Interviewer: The target is isopentenyl-diphosphate delta-isomerase from Bacteroidota: MERNKVILVDENDSVLGEMDKIDAHKQGHLHRAFSVFIFNNKGELLLQQRAEQKYHGAGLWTNTCCSHPQPGEDVLTSAEERLNHEMGLQSTLKFSHAFVYKSEVENNLIEHEYDHVFTGYIAGEPNINKDEVQDYKWMSLSEILEDIKNSPEIYTSWFKIALPQVIIDMEKNVL

The starting nanobody, numbered sequentially along its chain, is: EVQLVESGGGLVQAGGSLRLSCVASGIDLGSEFLAWYRQPPGNERDWVATIFGARRFEADSVKGRFTVSRDNAKNTLYLQMNSLEPEDTATYYCWDLLKQIWGQGTLVTVSS

The two are predicted to dock like this:
């Protein structure tokens, strides 16, 4: 796969260089990432279930789409391209917030990411790429929060970290 | 029946402080997604602050002046408001996302 690099950054999202994706995760180097949250006209969030062959978080539920920009890629453009690739969707994305997190994940890998969170809107249904995504569903924010409370282990850690600020942003616009 | 009841509003001079309370009945607030909103006279409701678990979020316009907190033993959500300005004049509401309910509101008037 040509998408085997990450952009290394400091705590201020200033570019420091690039690295092989696997090496960055083995060593826990801080690198740029994005997370996409897509809503419909009912205010429901589109969740994906990660495919079983995914490098980490296989079979877990998460936000609509997430990945890493490759060196030289604009983070917004990369997010739009990956949304199309994984979910068959096009949406005008709006920046919500960014955060840094560090977490040990499967296979002795470390997620250490400067995550750029985007929101967007669609009126239709996804056309998922089964190589990347095994299932999808629409859920209301209330249902998601209740489900995370009762079964937190079926959701990715970055989704649970990012979600509260996304909810705040959506509540400002709806109410 | 789940209800939220705000109190602690009133008239205060600019630069002063107030603490608002939102008492819940019929639910345990410990793990709820809880927020304060305010509605200035003649304007739309604006988000002020949110608490979820141990995480707290404040609107930029109130950051450093307002603090949201929760006392689980009293089942009460608080908003501590310091360095009040005339533009903070509004009716303040608490809101529970999981239950989709609002309180009745408490009026805060900040005079110059």
């Amino acid at each position: 796969m040509e998408r085997n690099k990450v952009i290394l950054v400091d705590e201020n999202d200033s570019v420091l260089g690039e690295m092989d994706k696997i090496d960055a995760h083995k060593q826990g180097h801080l690198h740029r990432a994005f997370s996409v949250f897509i809503f419909n006209n009912k205010g429901e969030l589109l969740l994906q279930q990660r495919a079983e062959q995914k490098y980490h978080g296989a079979g877990l539920w998460t936000n609509t789409c997430c990945s890493h920009p490759q060196p030289g890629e604009d983070v917004l453009t990369s997010a739009e391209e990956r949304l199309n690739h994984e979910m068959g969707l096009q949406s005008t994305l709006k920046f919500s917030h960014a955060f840094v997190y560090k977490s040990e994940v499967e296979n002795n890998l470390i997620e250490h990411e400067y995550d750029h969170v985007f929101t967007g809107y669609i009126a239709g249904e996804p056309n998922i790429n089964k190589d990347e995504v095994q299932d999808y569903k629409w859920m209301s924010l209330s249902e998601i929060l209740e489900d995370i409370k009762n079964s937190p282990e079926i959701y990715t850690s970055w989704f649970k970290i990012a979600l509260p600020q996304v909810i705040i942003d959506m509540e400002k616009n709806v109410l | 029946e789940v209800q939220l009841v705000e109190s602690g509003g009133g008239l205060v001079q600019a630069g002063g402080s107030l603490r608002l309370s939102c008492v819940a009945s019929g639910i345990d607030l410990g793990s709820e997604f809880l927020a304060w909103y305010r509605q200035p006279p003649g304007n739309e409701r604006d988000w002020v602050a949110t608490i979820f678990g141990a995480r707290r979020f404040e609107a930029d316009s109130v950051k450093g002046r307002f603090t949201v907190s929760r006392d689980n033993a009293k089942n009460t959500l608080y908003l501590q408001m310091n360095s009040l300005e005339p533009e903070d004049t509004a009716t303040y509401y608490c809101w529970d996302l999981l239950k989709q309910i609002w309180g009745q509101g408490t009026l805060v008037t900040v005079s110059s």

Every structure and binding effect we discuss is computed, not measured.

The first design puts F52I and R55Q into the nanobody's CDR2. How does it compare with the start, our reference?

Designer: Predicted binding is reduced. In the reference, Phe52 rests on the target's Leu145 and Pro164, while Arg55 lies against target Ile161 and hydrogen-bonds to its backbone. The variant has no reliable pose. Both replacements are smaller and may fall short of those partners, but their effects can't be separated.

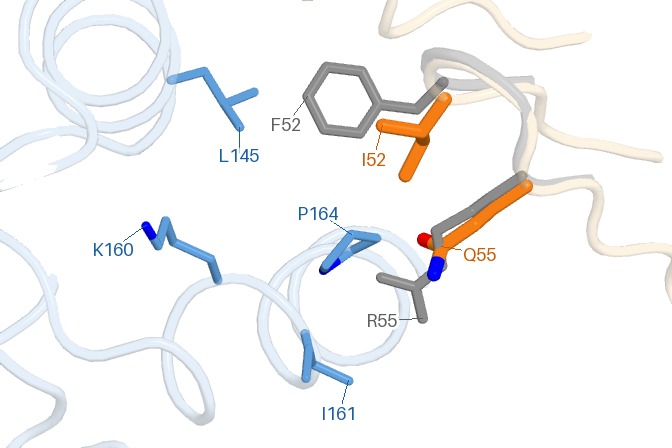
F52I and R55Q overlaid on the reference pose near Leu145, Lys160, Ile161 and Pro164, with old side chains gray, new ones orange and target residues blue. Dashes in these pictures mark polar contacts in a single prediction; the description keeps to bonds found in a majority of the models.

Interviewer: What about L97I, in CDR3?

Designer: It scores below the reference. Leu97 sits against the target's Leu145 and Glu171, and with isoleucine the nanobody can't be placed confidently. Isoleucine is just as large and hydrophobic but branches nearer the backbone, so shape probably matters here.

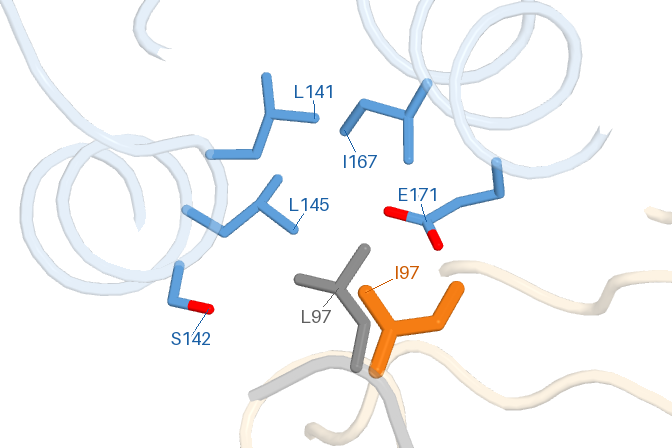
L97I overlaid on the reference pose, with target Leu145, Ile167 and Glu171.

Interviewer: And S31T, in CDR1?

Designer: Predicted binding is reduced. Ser31 touches and hydrogen-bonds to the target's Lys149. Threonine keeps a hydroxyl, yet the pose becomes uncertain. Its extra methyl might crowd the loop, though the contacts don't establish that.

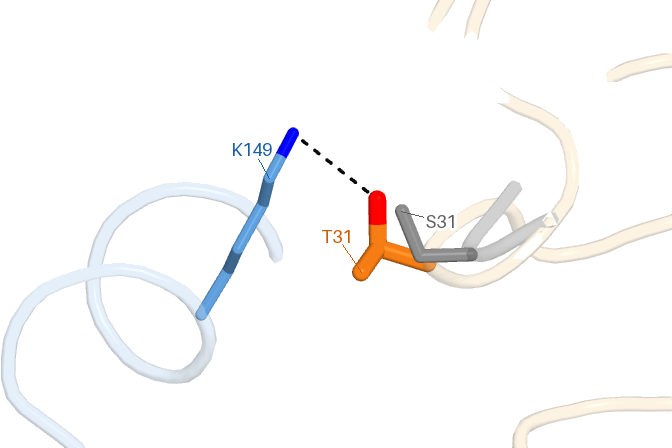
S31T beside target Lys149.

Interviewer: How does F52L fare together with L98I, in CDR3?

Designer: The pair scores below the reference, without a dependable pose. Leucine removes the ring that meets the target's Leu145 and Pro164, and isoleucine reshapes the side chain lying on target Ser142 and Leu145. Either could disturb the packing around Leu145.

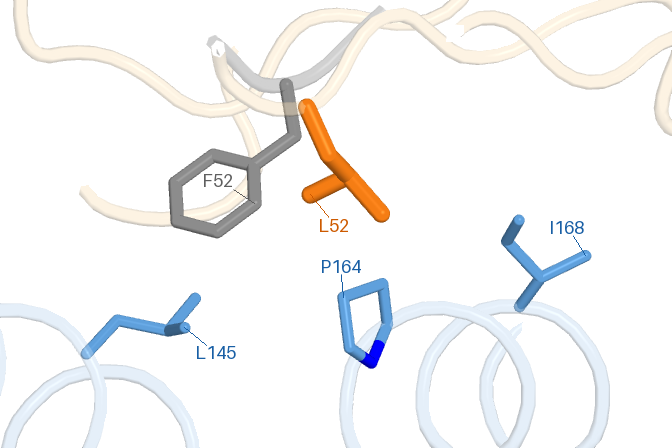
F52L overlaid on the reference pose, with target Leu145, Pro164 and Ile168.

Interviewer: What happens with W95Y and L98M, both in CDR3?

Designer: Predicted binding is reduced, and the placement is unclear. Trp95 leans on the target's Glu171, and tyrosine offers a smaller ring. Methionine is a more flexible hydrophobic substitute for Leu98 against target Ser142 and Leu145. I can't assign the drop to either one.

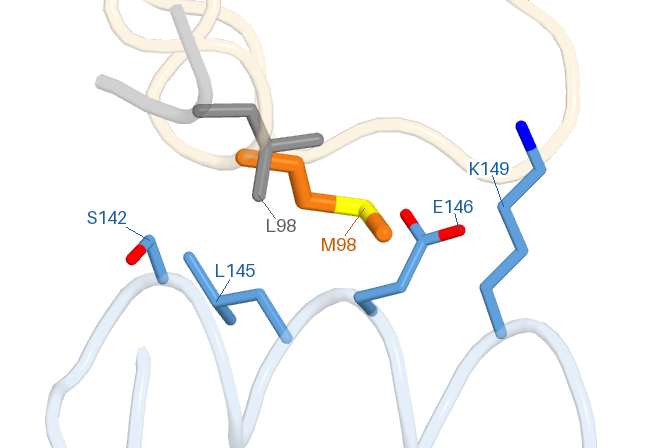
L98M among target Ser142, Leu145, Glu146 and Lys149.

Interviewer: What does S31R do?

Designer: It scores below the reference, and no convincing pose emerges. Arginine replaces serine's hydrogen bond to target Lys149 with a positive charge that could repel the lysine. Since neutral threonine also does worse, bulk may be the shared problem.

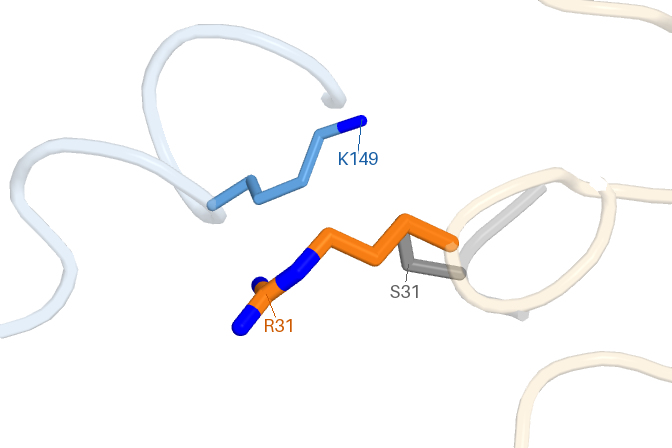
S31R overlaid on the reference pose beside target Lys149.

Interviewer: And L98E?

Designer: Predicted binding is greatly improved, and this becomes the reference. Leu98 touches the target's Ser142 and Leu145. Glu98 gives up Ser142 but stays against Leu145 and forms a salt bridge with target Lys149. Glutamate seems to suit this boundary between hydrophobic and charged surface because its carbon stem can pack while its tip pairs with the lysine.

Other nanobody residues gain contacts too. The Gly30 backbone hydrogen-bonds to Lys149, Glu32 settles against that same lysine, and Leu97 reaches target Leu141.

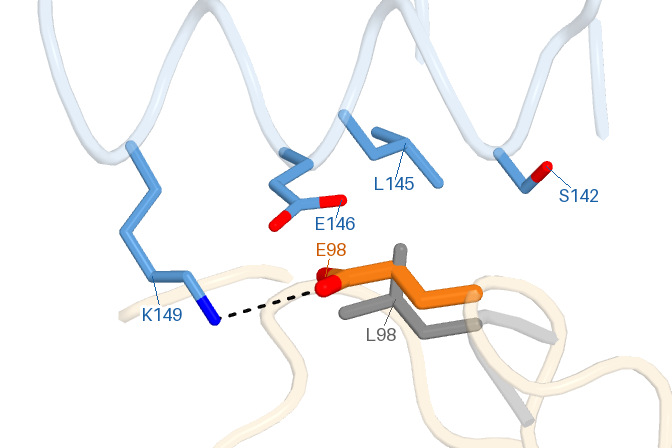
L98E among target Ser142, Leu145, Glu146 and Lys149.

Interviewer: With Glu98 in place, what comes of adding R56T in CDR2 and Q100K in CDR3?

Designer: That design scores above the reference and replaces it, so both substitutions carry forward. Position 56 has no consistent target contact before or after, and Lys100 only grazes target Ser142, where Gln100 made no lasting contact.

The more notable changes lie elsewhere. The nanobody's framework Tyr37 and its Trp95 gain hydrogen bonds to target Glu171, with Trp95 also packing against it, while Leu97 leaves target Leu141. The benefit may be indirect, and neither substitution can be credited alone.

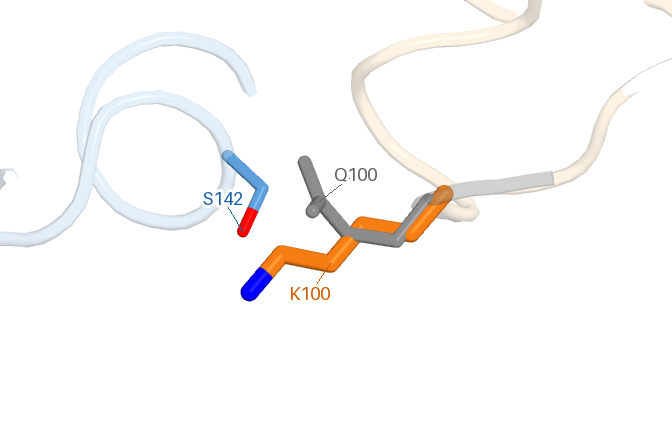
Q100K beside target Ser142.

Interviewer: What is the effect of G53L, in CDR2?

Designer: Predicted binding is sharply reduced. Gly53 makes no regular contact, and leucine merely brushes target Ile148. Meanwhile Tyr37 loses its hydrogen bond to target Glu171, Trp95 comes off target Leu175, and Leu97 comes off target Ile167. Glycine may permit a loop shape that leucine strains, shifting the rest of the interface.

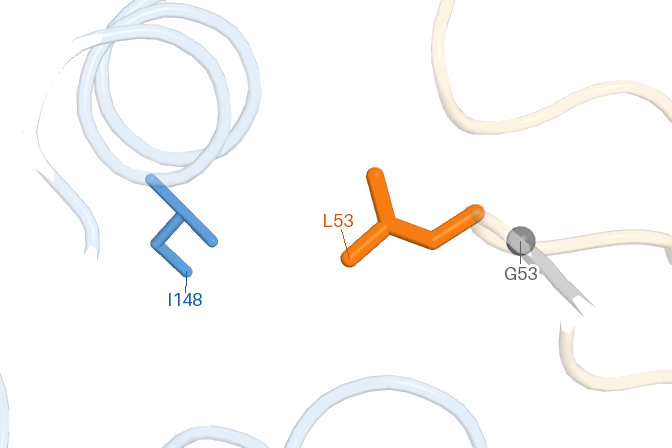
G53L beside target Ile148.

Interviewer: How about R55I?

Designer: It scores far below the reference, with no trustworthy pose. Arg55 both packs against target Ile161 and donates a hydrogen bond to its backbone. An isoleucine side chain can supply hydrophobic contact but no such bond, which plausibly contributes to the drop.

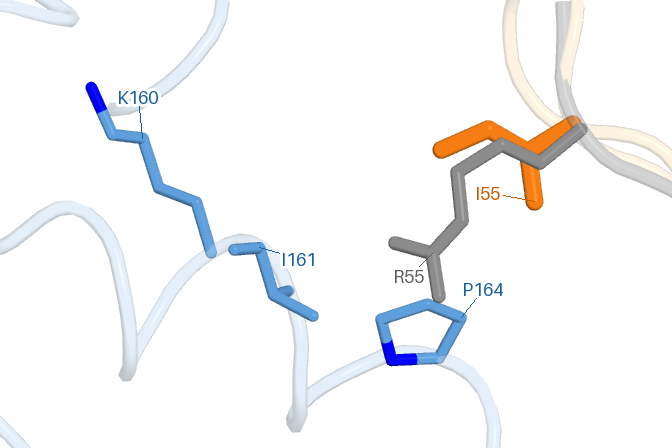
R55I overlaid on the reference pose, with target Lys160, Ile161 and Pro164.

Interviewer: And F57N, also in CDR2?

Designer: Predicted binding is strongly reduced. Phe57 covers the target's Pro164 and Ile168, both nonpolar. Asparagine is small and polar, probably a poor partner for that surface, and the nanobody's position becomes uncertain.

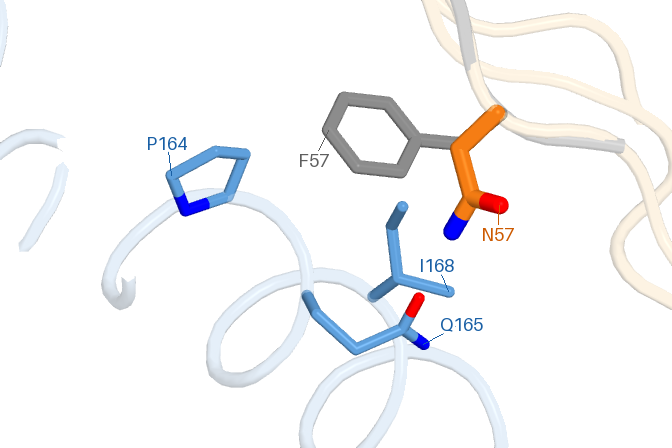
F57N overlaid on the reference pose, with target Pro164, Gln165 and Ile168.

Interviewer: What if G30N, in CDR1, accompanies R55I?

Designer: The design scores far below the reference and lacks a credible pose. Gly30 bonds to target Lys149 through its backbone, which asparagine could in principle also do. R55I removes the donor to target Ile161 and already causes a large drop alone, so this says little about Asn30.

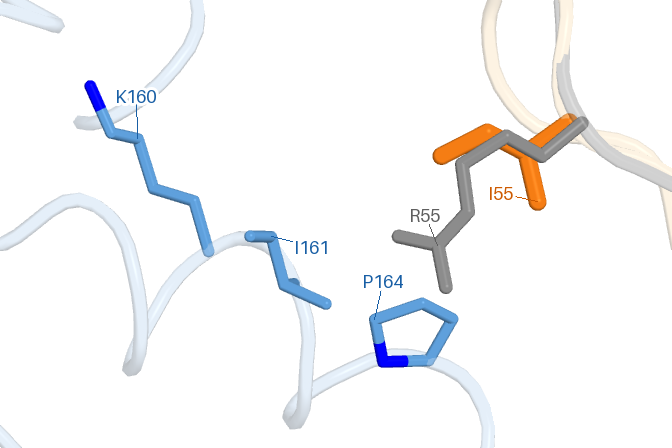
R55I from the paired design, overlaid on the reference pose with target Lys160, Ile161 and Pro164.

Interviewer: How does F33W, in CDR1, come out?

Designer: Predicted binding is greatly reduced. Phe33 nestles among the target's Leu145, Pro164, Ile167 and Ile168, at the heart of the hydrophobic patch. With tryptophan, no pose is well supported. I infer that the space suits a phenyl ring and has little room for more.

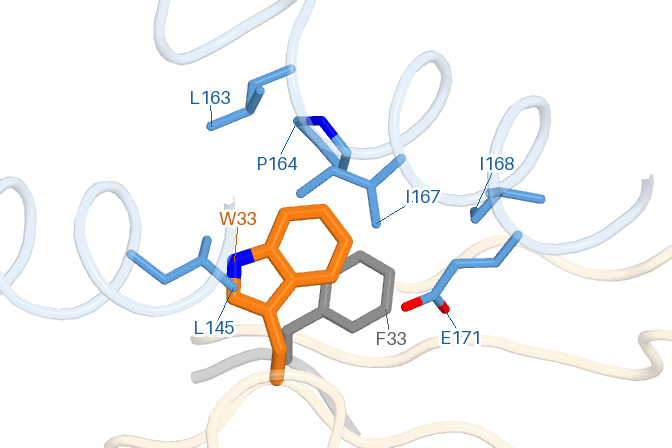
F33W overlaid on the reference pose, with target Leu145, Pro164, Ile167 and Ile168.

Interviewer: What about R55I with L97V?

Designer: It scores far below the reference. Ile55 still touches target Ile161, but without the hydrogen bond. Leu97 packs against the target's Leu145, Ile167 and Glu171, whereas the shorter Val97 only skims Ile167, Ile168 and Glu171.

The interface also rearranges. Phe52 gains target Lys149, Phe57 trades target Ile168 for Gln165, and Lys100 forms a salt bridge with Glu171. Tyr37 loses its bond to Glu171, and Trp95 leaves target Leu175. The new contacts apparently don't compensate, though valine's share is unclear given R55I.

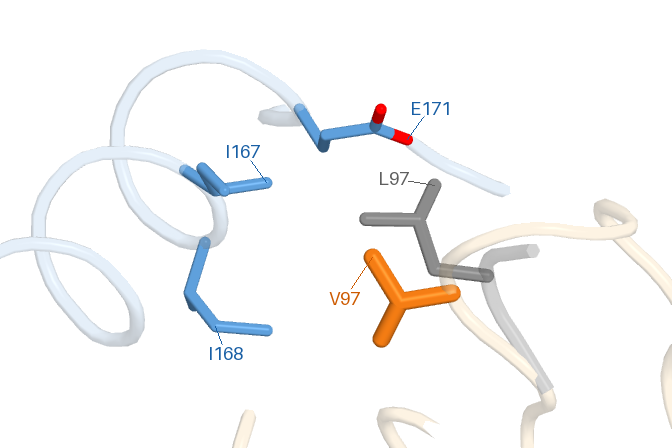
L97V with target Ile167, Ile168 and Glu171, the reference binder overlaid on the new pose.

Interviewer: And F33Y combined with W95F?

Designer: Predicted binding is much reduced, and the pose is unresolved. Tyrosine brings a hydroxyl to Phe33's hydrophobic site. Phenylalanine lacks the ring NH with which Trp95 bonds to target Glu171, and offers less surface to that residue and Leu175. Either change could be costly.

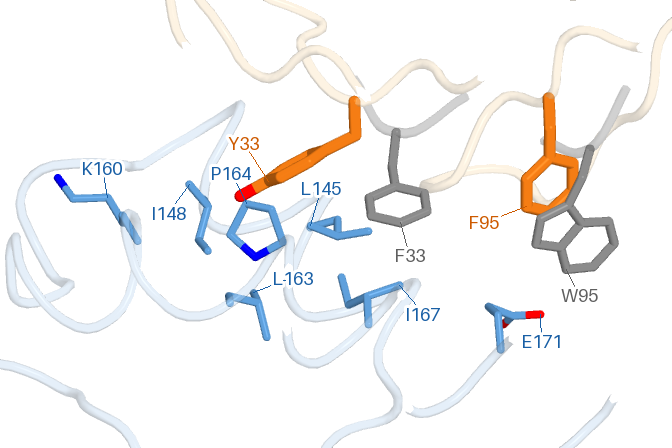
F33Y and W95F, with target residues including Leu145, Pro164, Ile167 and Glu171.

Interviewer: What does L97D give?

Designer: A design that scores far below the reference and can't be positioned reliably. Aspartate puts a negative charge where leucine meets the target's nonpolar Leu145 and Ile167, next to the likewise negative Glu171. Lost packing and repulsion are both likely.

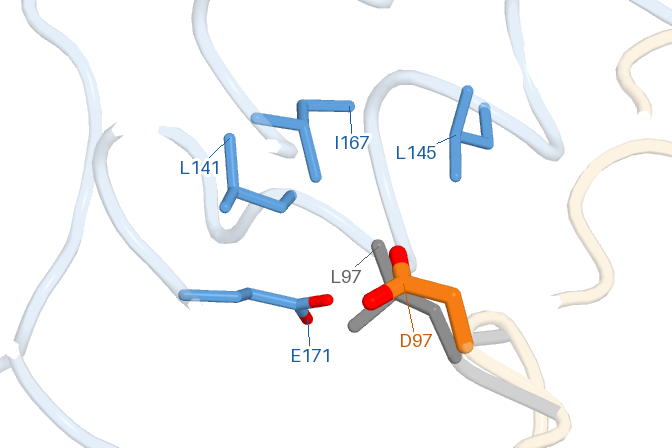
L97D overlaid on the reference pose, with target Leu141, Leu145, Ile167 and Glu171.

Interviewer: How do G53L and R55I behave together?

Designer: Predicted binding is reduced, though less severely than with either alone. Leu53 lightly touches the target's Ile148 and Lys149, and Ile55 meets target Ile161 without arginine's hydrogen bond. Ser31 gains contact with Lys149, Glu32 forms a salt bridge to it, and Phe52 reaches Ile148. However, Tyr37 and Trp95 lose their hydrogen bonds to target Glu171, and Trp95 no longer packs there. The gains around Lys149 may partly offset those losses.

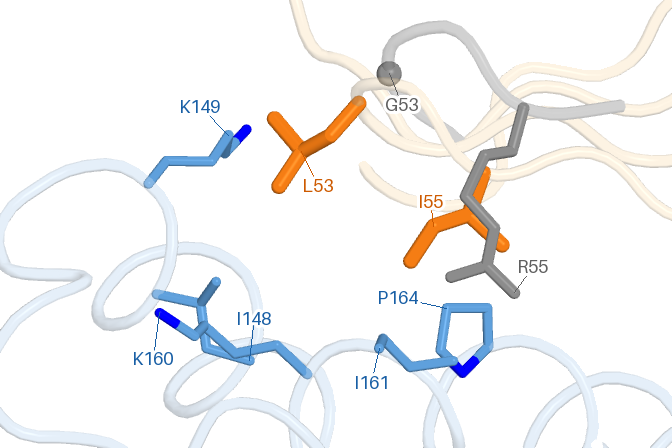
G53L and R55I, with target Ile148, Lys149, Lys160, Ile161 and Pro164.

Interviewer: And F52V?

Designer: It scores far below the reference, with no settled pose. Valine is probably too short to span the target's Leu145 and Pro164 as Phe52 does. That fits the earlier isoleucine and leucine designs, although those carry other substitutions too.

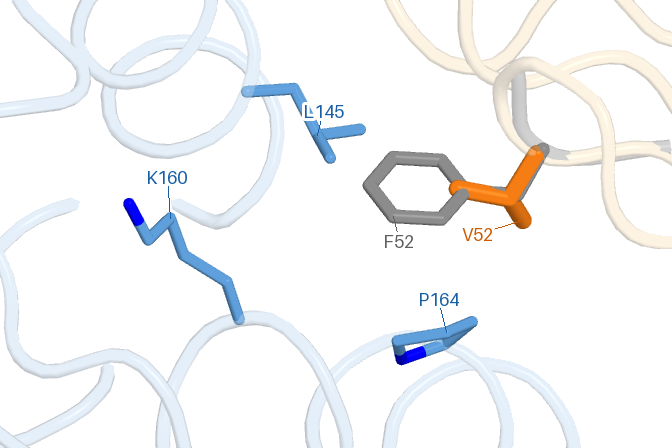
F52V overlaid on the reference pose, with target Leu145, Lys160 and Pro164.

Interviewer: Which design is best overall?

Designer: The one with R56T, L98E and Q100K. Its predicted binding is greatly improved over the start, and its modelled interface is moderately confident. The sequence is: EVQLVESGGGLVQAGGSLRLSCVASGIDLGSEFLAWYRQPPGNERDWVATIFGARTFEADSVKGRFTVSRDNAKNTLYLQMNSLEPEDTATYYCWDLEKKIWGQGTLVTVSS

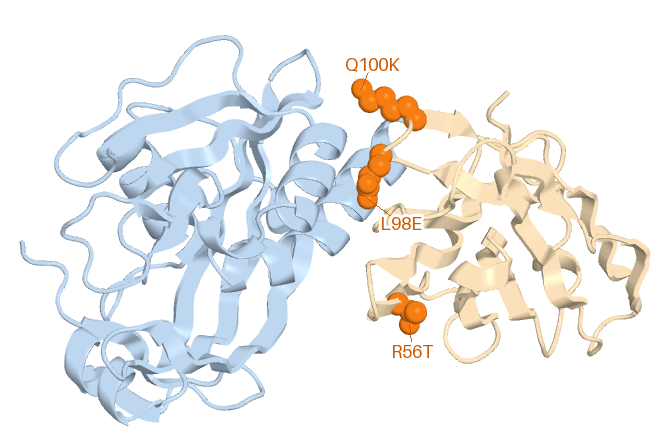
The whole final complex, with the target pale blue, the nanobody pale orange and side chains that differ from the start as orange spheres.

Interviewer: So what does this target want from a binder?

Designer: The predictions favor closely fitted hydrophobic side chains on its helical patch of Leu145, Pro164, Ile167 and Ile168. The nanobody supplies Phe33, Phe52, Phe57 and Leu97, supported by Trp47 and Thr50 against Ile168.

Around that patch, they favor matched polar partners. The clearest gain is glutamate at binder position 98, pairing with target Lys149 despite the like charge of nearby Glu146. Binder Gly30 and Glu32 also meet that lysine. Arg55 provides a long donor for the backbone of target Ile161. Tyr37 and Trp95 hydrogen-bond to target Glu171 and, with framework Trp102, cover target Leu175.

They disfavor a larger ring at binder position 33, smaller side chains at 52 and 57, early branching or negative charge at 97, and loss of the donor at 55. Added bulk at 31 or 53 also fares poorly. Above all, avoid trading the fitted core or the bonds to Glu171 for new contacts at the rim.